Nanobody replacements against a Burkholderia cupin protein

The target, a cupin domain-containing protein from Burkholderia: MNGKIVTGSIHHANNFKPLTVEEGGWQTLKGNPATQVHDFVNNGTMWCALSTWEACAIRETINNYSSIQVLEGDLTITHGDEVIELTAGGLAFFTPGMEVVFEVKTHMREVFTVFGEFNA

The starting nanobody: QVQLQESGGGLVQPGGSLRLSCAASGLISKINYMSWYRQAPGKERELVATTSSDDGSIQYADSVKGRFTISRDNAKNTVSLQMNSLKPEDTAVYYCNLLAREYKKAKDYWGQGTQVTVSS

Computed backbone of the complex, before any changes:
């Protein structure tokens, strides 16, 4: 990939594969959290992808520098004393060591980027 | 402020039963999730059971399904864990967790833990 531009579209609609609770390292609080993921880049130093979620809630320890942008639906993020509610266009950024509760009340579609090896 | 007190831990033989209880004191807003976690020496804290106040849904870790039952008393803000058919692998400090949210704020309350030891 040296010297090549990799492109993708947030409107991409096919070639999604499941990511399970075990693969995500999630502790399920509600629903059946499993996401459908379409990778743009996944090379051990950067993972950038689309994911879609049904209604659920999870607790997660963040192990990577990462970002999300909500494209559609709802996401509630709880960290410490703060509650952050995001809808389309909302951005959130995370650092390793954060303990977060994520909740999707209806559905959610996002683009995310993870730096480093996921959960290494 | 709010304090959580776990009770009901102790030493029990394999196949035995214990009932853990967690009582919250102080002023608490709406509690969204009532949960039990456990941590064995040298291991990460893991979710054992949780219940959602919104719809009463319940989640269990696979390792305790069929043996443990979570229940709650909303009037007293009390959550309990009935633990049957205990195994040495259930030996851990058990923590009560209450996640409460109100108007753009959250509190993630943790008890101090109660020891459960299962040995012959």
């Amino acid at each position: 990939m040296n010297g090549k531009i990799v492109t993708g579209s947030i409107h991409h609609a096919n070639n999604f594969k499941p990511l399970t609770v075990e693969e995500g390292g999630w502790q399920t609080l509600k629903g059946n959290p499993a996401t459908q993921v379409h990778d743009f880049v996944n090379n051990g130093t950067m993972w950038c992808a689309l994911s879609t979620w049904e209604a659920c809630a999870i607790r997660e320890t963040i192990n990577n520098y990462s970002s999300i942008q909500v494209l559609e639906g709802d996401l509630t993020i709880t960290h410490g004393d703060e509650v952050i509610e995001l809808t389309a266009g909302g951005l959130a950024f995370f650092t390793p060591g954060m303990e977060v509760v994520f909740e999707v009340k209806t559905h959610m579609r996002e683009v995310f980027t993870v730096f480093g090896e996921f959960n290494a | 402020q709010v304090q959580l007190q776990e009770s009901g831990g102790g030493l029990v033989q394999p196949g035995g039963s214990l009932r853990l209880s967690c009582a919250a004191s102080g002023l608490i807003s709406k509690i969204n999730y009532m949960s039990w976690y456990r941590q064995a020496p040298g291991k990460e804290r893991e979710l054992v059971a949780t219940t959602s106040s919104d719809d009463g849904s319940i989640q269990y870790a696979d390792s305790v399904k069929g043996r443990f039952t979570i229940s709650r008393d909303n009037a007293k803000n009390t959550v309990s864990l009935q633990m049957n058919s205990l195994k040495p692998e259930d030996t851990a400090v058990y923590y009560c967790n209450l996640l409460a949210r109100e108007y753009k704020k959250a509190k993630d309350y943790w008890g101090q833990g109660t020891q459960v030891t299962v040995s012959s």

The site lies mostly on strands of the target. It includes the stretch from Q27 to G31, the basic R59, the acidic E99 and E103, the hydrophobic V101, and a segment from T78 to V83 that runs through a loop. The nanobody meets it with all three binding loops (CDR1, CDR2 and CDR3) and part of its framework.

All structures here are models, and every effect on binding comes from a calculation on the interface, not from an experiment. Residues are numbered sequentially along each chain, not by an antibody scheme. Replacements are always in the nanobody, and the target's residues are identified as such. Each mutant is built on and compared with the working design, the best so far, which begins as the starting nanobody.

Q: What does D108N do in CDR3?

A: Predicted affinity decreases. D108 forms a salt bridge with target R59, while asparagine keeps only a hydrogen bond to it. Removing the charge also ends a like-charge approach to target E99, but the salt bridge appears to be worth more than that relief. D108 stays.

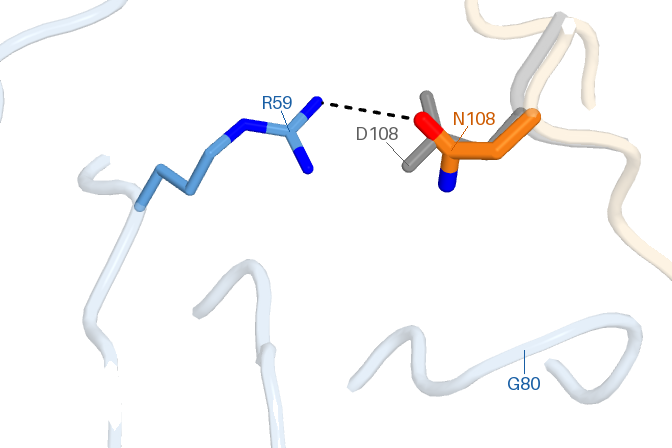
D108N near target R59 and G80, with the old side chain gray, the new one orange and target residues blue. Only one of the repeated predictions is pictured each time, with dashes for its possible hydrogen bonds; the text follows the consensus of the predictions, so the two can differ.

Q: How does Y33V/S35D/D54T fare?

A: Predicted affinity decreases sharply, and the model finds no reliable binding position. Y33 had rested against target L29 and K30 and hydrogen-bonded to target E103, a reach valine lacks. S35D also puts a charge near the hydrophobic target L29. Either could outweigh removing D54's charge from beside target E103. The mutant is dropped.

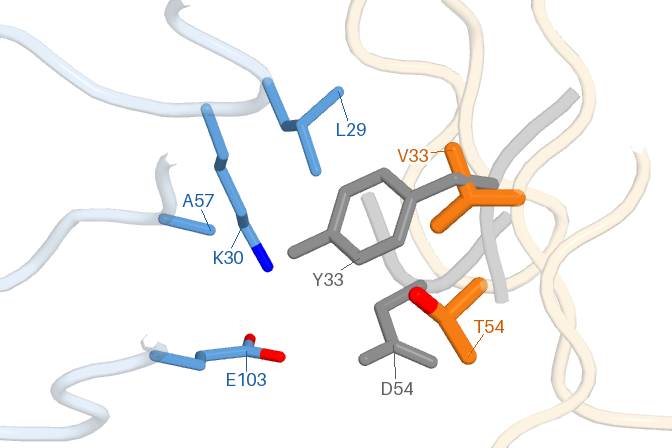
Y33V and D54T laid onto the working design's pose, with target L29, K30, A57 and E103.

Q: What follows from T50I/Q59L/R101N?

A: There is a large decrease in predicted affinity, with no convincing complex. T50 and Q59 had both leaned on target L29, and Q59 hydrogen-bonded to the backbone of target G31, which a leucine side chain cannot do. R101 also gives up its salt bridge with target E103. The causes cannot be separated, and nothing is kept.

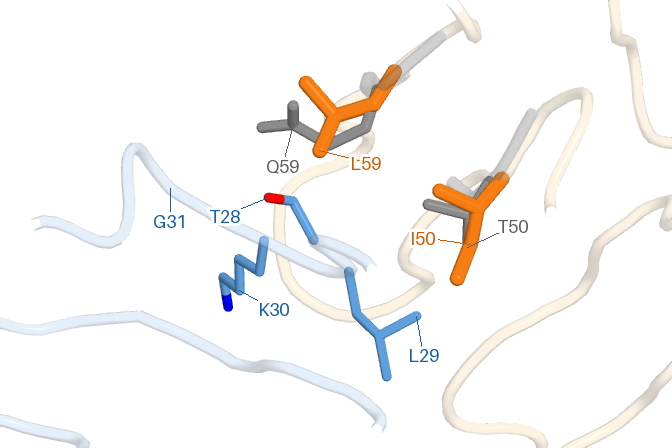
Q59L and T50I beside target T28, L29, K30 and G31.

Q: And S35A/Q59Y/K105R?

A: This mutant decreases predicted affinity and is set aside. Y59 still lies against target T28, but lacks the glutamine's contact with target L29 and its hydrogen bond to target G31. Nanobody L47 loses target L29 too. New contacts from Y33 to target A57 and from T50 to the backbone of target T28 apparently do not compensate.

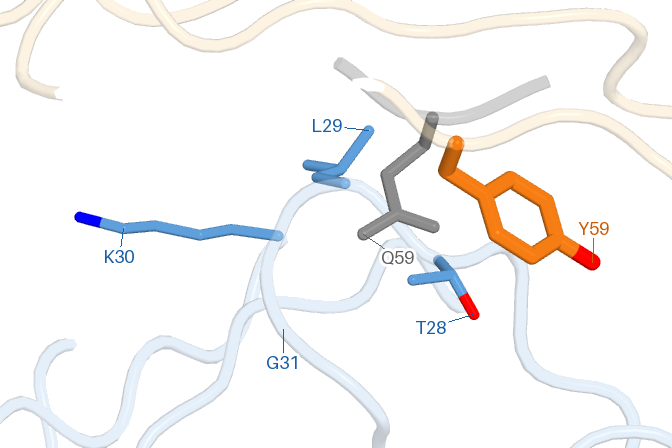
Q59Y beside target T28, L29, K30 and G31.

Q: What is the effect of Y33E/S35K/Q59T/K105N?

A: Predicted affinity decreases steeply, and the binding position becomes uncertain. Charges arrive at positions 33 and 35, both near target L29, and E33 would face the like-charged target E103. Threonine may also be too short for Q59's backbone hydrogen bond, while K105 had only grazed the target. None is retained.

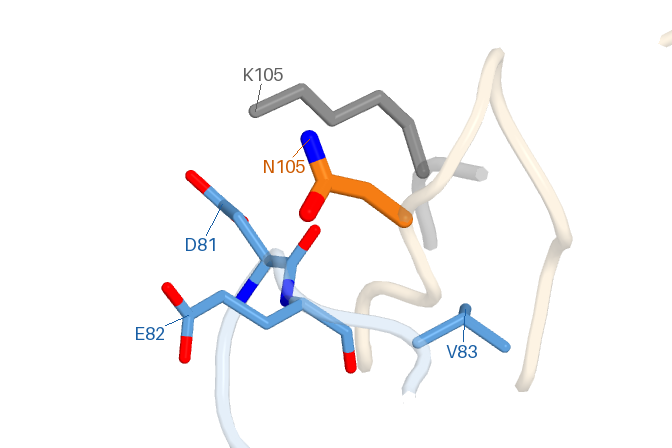
K105N laid onto the working design's pose, with target D81, E82 and V83.

Q: How does the nanobody respond to D55G/R101L/K107R?

A: Predicted affinity shows a large decrease, with no dependable docking. D55 and K107 had only brushed target K30 and D81, respectively. R101 had lain against target V83 and made polar contacts with target T78 and E103, which leucine cannot reproduce. That loss may contribute, but so may a more flexible CDR2 with glycine. The working design stands.

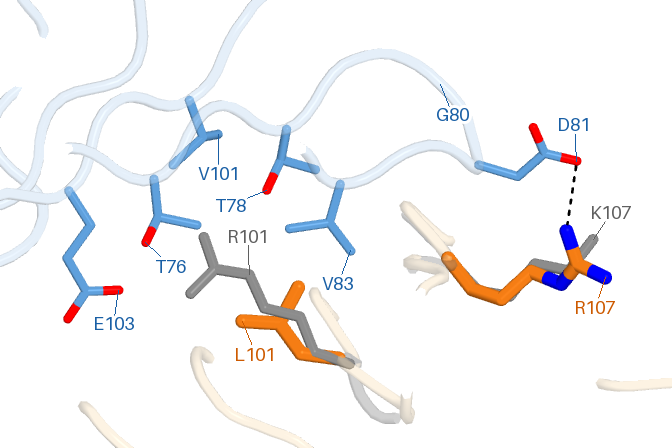
R101L and K107R near target T78, D81, V83 and E103.

Q: What comes of S35Y/S52L/N97T/L99D?

A: Predicted affinity decreases greatly, leaving no trustworthy complex. L99D puts a charge where leucine had covered target V101, and N97T removes an amide that hydrogen-bonded to target R59. Bulky replacements for the serines, close to target L29 and K30, may add crowding. All are discarded.

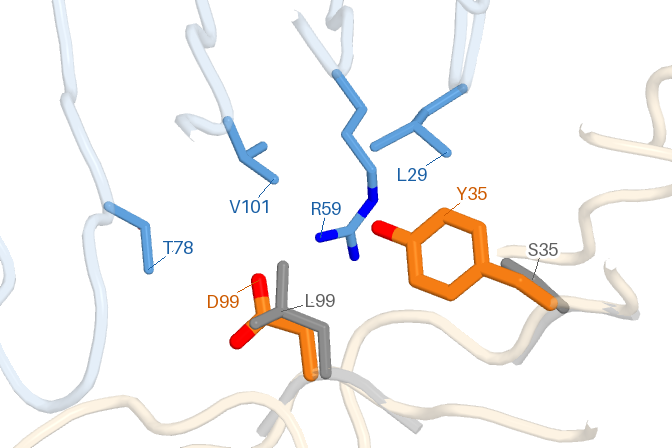
L99D and S35Y laid onto the working design's pose, with target L29, R59, T78 and V101.

Q: What happens with N32K/Y33F/Y103G?

A: Predicted affinity increases, and this becomes the working design. N32 had no lasting contact, but K32 forms a salt bridge with target E103. F33 gives up the tyrosine's hydrogen bond to that glutamate and sits against target L29 and A57. In CDR3, G103 grazes target V83, and K104 gains a backbone-to-backbone hydrogen bond with it. Glycine may let the loop settle closer, though no replacement can be credited alone.

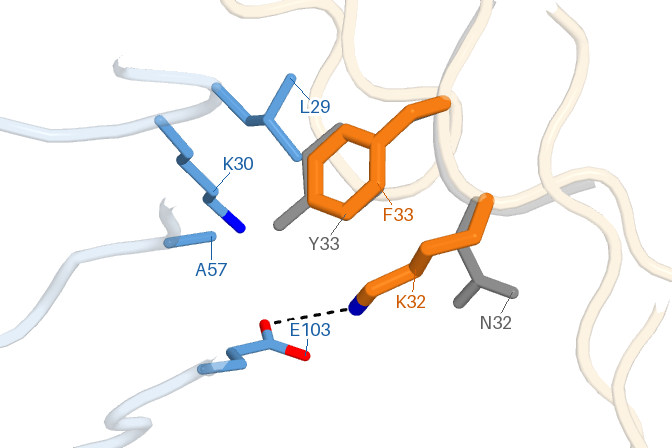
Y33F and N32K with target L29, K30, A57 and E103.

Q: Where does I58T/A100V/K105R lead?

A: It leads to a decrease in predicted affinity and is not kept. Positions 58 and 100 make no lasting target contact before or after, and R105 skims target D81 and V83 as the lysine did. Nanobody L47 loses its contact with target L29, but the contacts otherwise explain little.

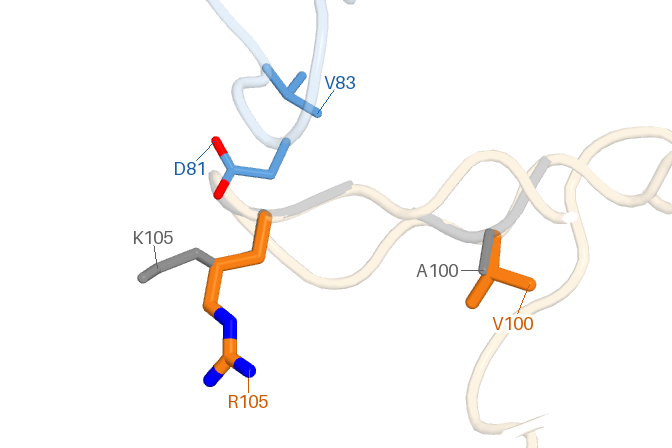
K105R and A100V, with target D81 and V83.

Q: How does F33S/S57D/R101Q compare?

A: Predicted affinity decreases sharply, and no credible complex emerges. Serine removes the ring that covered target L29 and A57, a plausible cause. Glutamine also gives up R101's salt bridge with target E103, while S57 had only a marginal contact with target K30. The mutant is dropped.

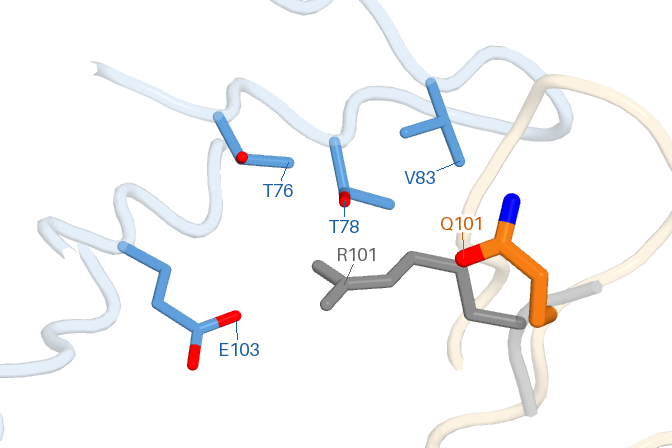
R101Q laid onto the working design's pose, with target T76, T78, V83 and E103.

Q: What does R101T do alone?

A: It increases predicted affinity and joins the working design. Threonine keeps the contact with target V83, losing both the salt bridge to target E103 and a like-charge approach to target K105. With nanobody K32 already paired to that glutamate, the arginine may have become more burden than help. Earlier mutants replacing R101 carried other replacements, so their decreases do not show that arginine is required.

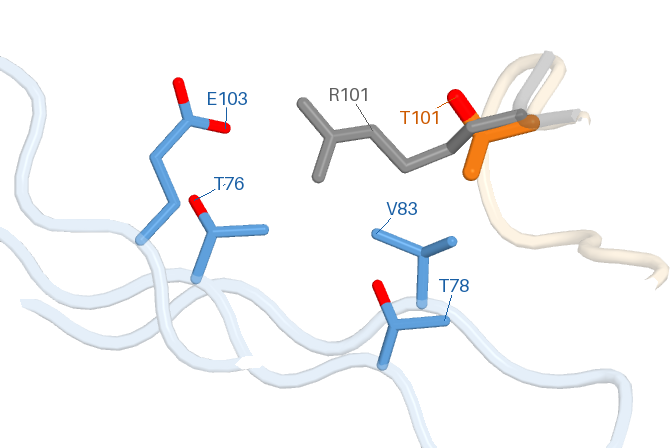
R101T with target T76, T78, V83 and E103.

Q: What about F33L/S57T/G103D/K104H?

A: A large decrease in predicted affinity follows, without a reliable binding position. Leucine is hydrophobic but may not cover target L29 as the ring does. G103D restricts the backbone and adds charge near target V83, which could disturb the neighboring backbone hydrogen bond from K104, itself replaced here. Nothing carries forward.

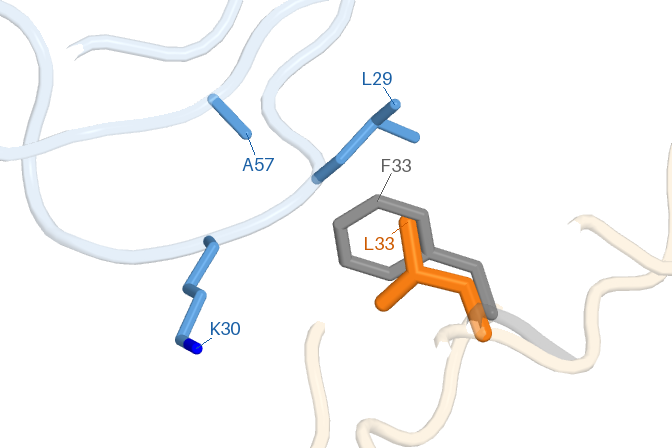
F33L beside target L29, K30 and A57.

Q: How does S52Y/D55N/L99I/T101V turn out?

A: Predicted affinity decreases heavily, and the model cannot place the nanobody with confidence. D55N removes a salt bridge that the working design makes with target K30, and S52Y adds bulk nearby. L99I and T101V look mild, but alter the side chains resting on target V101 and V83, respectively. The cause is unresolved, and none is kept.

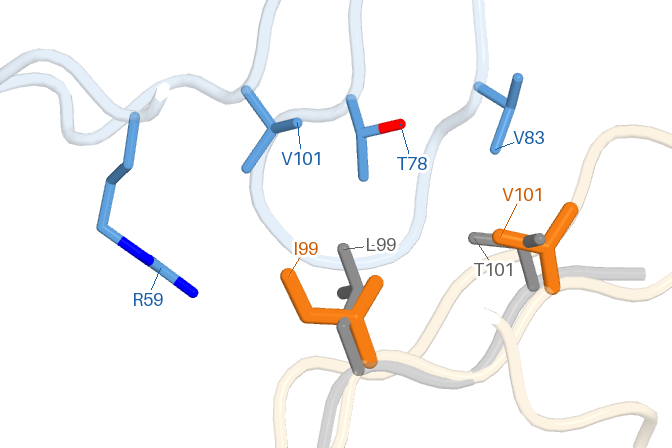
L99I and T101V with target R59, T78, V83 and V101.

Q: What results from S35T/D54E/K105R/K107G?

A: Predicted affinity increases, and all of these enter the working design. E54, like D54, pairs with target K30 while lying near target E103. T35 and R105 remain marginal contacts, and G107 just reaches target G80. Elsewhere, F33 gains contact with target K30 and Y37 with target Q27, while L47 and Q59 lose target L29. This suggests a small shift in seating, with no clear single cause. K105R also appeared in two mutants with decreased predicted affinity.

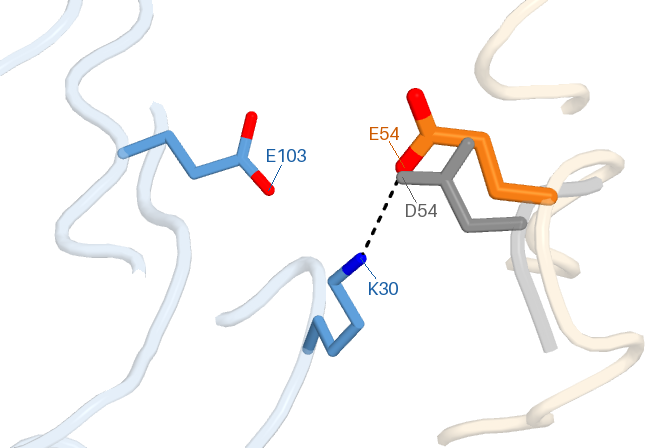
D54E with target K30 and E103.

Q: What is the effect of I28T in CDR1?

A: Predicted affinity is essentially unchanged. Neither isoleucine nor threonine at nanobody position 28 holds a contact with the target, which probably explains the indifference. The working design keeps I28.

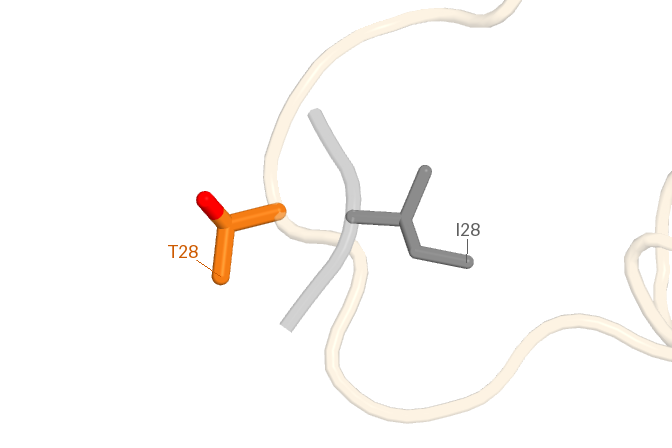
I28T, with no target residue close enough to be drawn.

Q: And the combination I28T/S53T/I58T?

A: Predicted affinity stays about level. None of these positions makes a lasting target contact before or after. Nanobody Q59 regains its contact with target L29, to no evident benefit, and the mutant is not adopted.

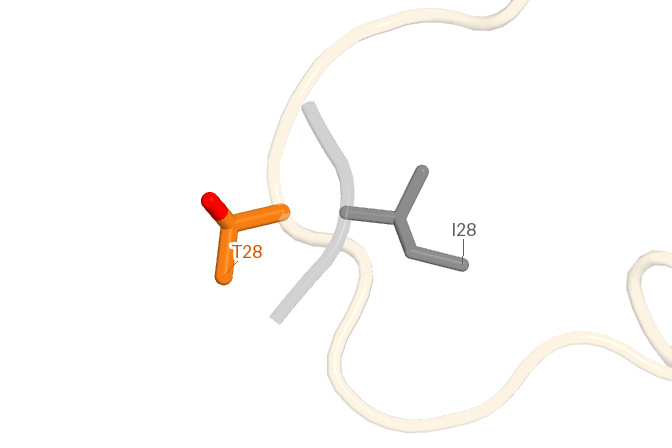
I28T in the combined mutant, with no target residue near enough to show.

Q: What does I58T do by itself?

A: It leaves predicted affinity much the same and is not kept. Position 58 stays clear of the target, while neighboring Q59 again picks up target L29. This hints that I58T was not behind the earlier decrease with I58T/A100V/K105R, although the working design has since changed.

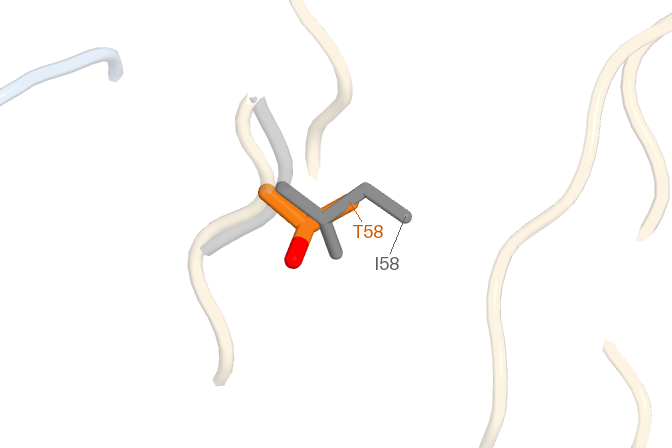
I58T, with no target residue within drawing range.

Q: How does E54R/D55W/K104I fare?

A: Predicted affinity decreases sharply, with no well-defined complex. E54R turns a salt bridge with target K30 into a probable repulsion, and D55W exchanges a nearby acid for a large ring. K104 bonds to target V83 through its backbone, so isoleucine's effect is harder to judge. The working design stands.

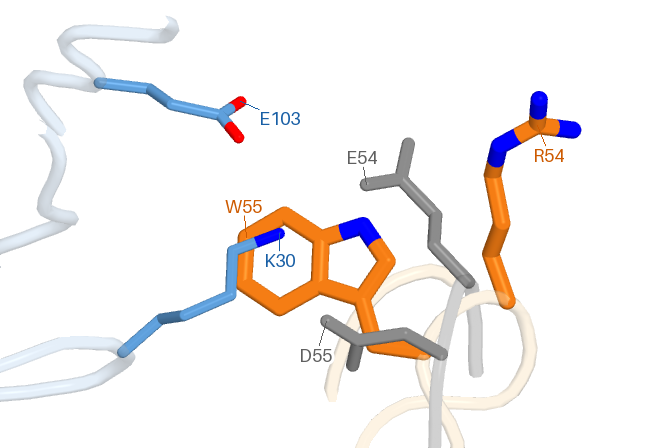
D55W and E54R laid onto the working design's pose, with target K30 and E103.

Q: What happens with T35K/E54D/T101D/D108L?

A: The decrease in predicted affinity is large, and no reliable docking remains. D108L removes the salt bridge with target R59, while T35K and T101D put charges beside target L29 and V83, respectively. E54D restores an aspartate that paired with target K30 before, so it seems the least likely cause. The mutant is dropped.

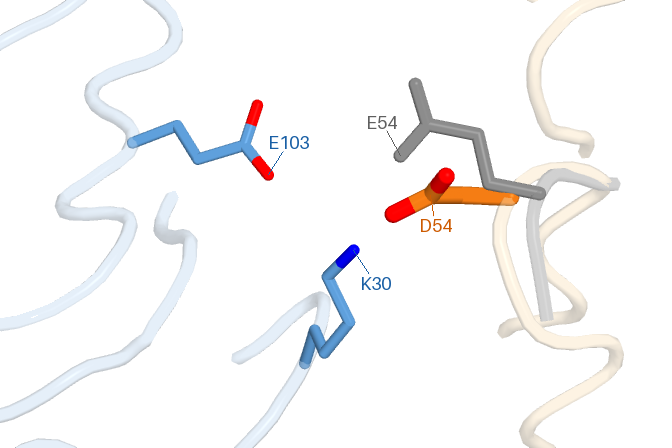
E54D laid onto the working design's pose, with target K30 and E103.

The best design overall carries N32K/Y33F/S35T/D54E/R101T/Y103G/K105R/K107G. Its modelled interface is confident, and its predicted affinity shows a large increase over the start.

Its sequence: QVQLQESGGGLVQPGGSLRLSCAASGLISKIKFMTWYRQAPGKERELVATTSSEDGSIQYADSVKGRFTISRDNAKNTVSLQMNSLKPEDTAVYYCNLLATEGKRAGDYWGQGTQVTVSS

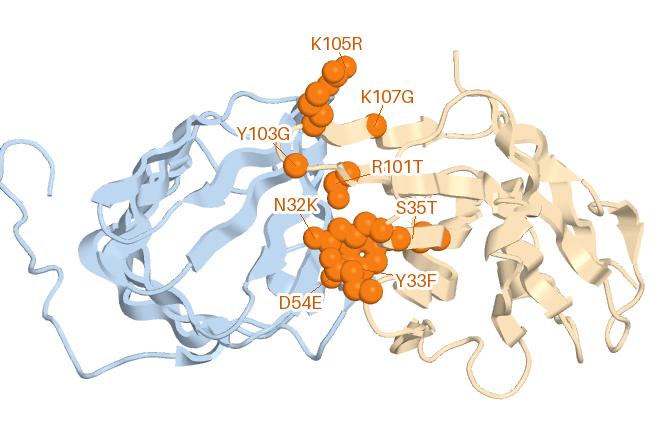
The whole final complex, with the target pale blue, the nanobody pale orange and side chains that differ from the start as orange spheres.

Q: What does this target want from a binder?

A: The predictions favor hydrophobic contact surrounded by matched charges. An aromatic ring at nanobody position 33 covers target L29, K30 and A57, with T50 also against target L29. Nanobody L99 meets target V101, and a compact threonine at 101 meets target V83. Among the charges, K32 pairs with target E103, an acid at 54 with target K30, framework R45 with target E99, and D108 with target R59, which also hydrogen-bonds to nanobody Y37 and N97.

Backbone contacts complete the modelled interface. Nanobody Q59 hydrogen-bonds to the main chain of target G31, while the backbones of K104 and A106 bond to those of target V83 and D81, with glycines nearby at 103 and 107. Nanobody positions 28, 53 and 58 tolerate threonine without predicted gain.

The predictions argue against neutralizing D108. Less firmly, because these replacements came in groups, they disfavor losing the ring at 33, replacing Q59, putting charge at 35, 99 or an acid at 101, adding bulk at 52, and turning a positive charge toward target K30.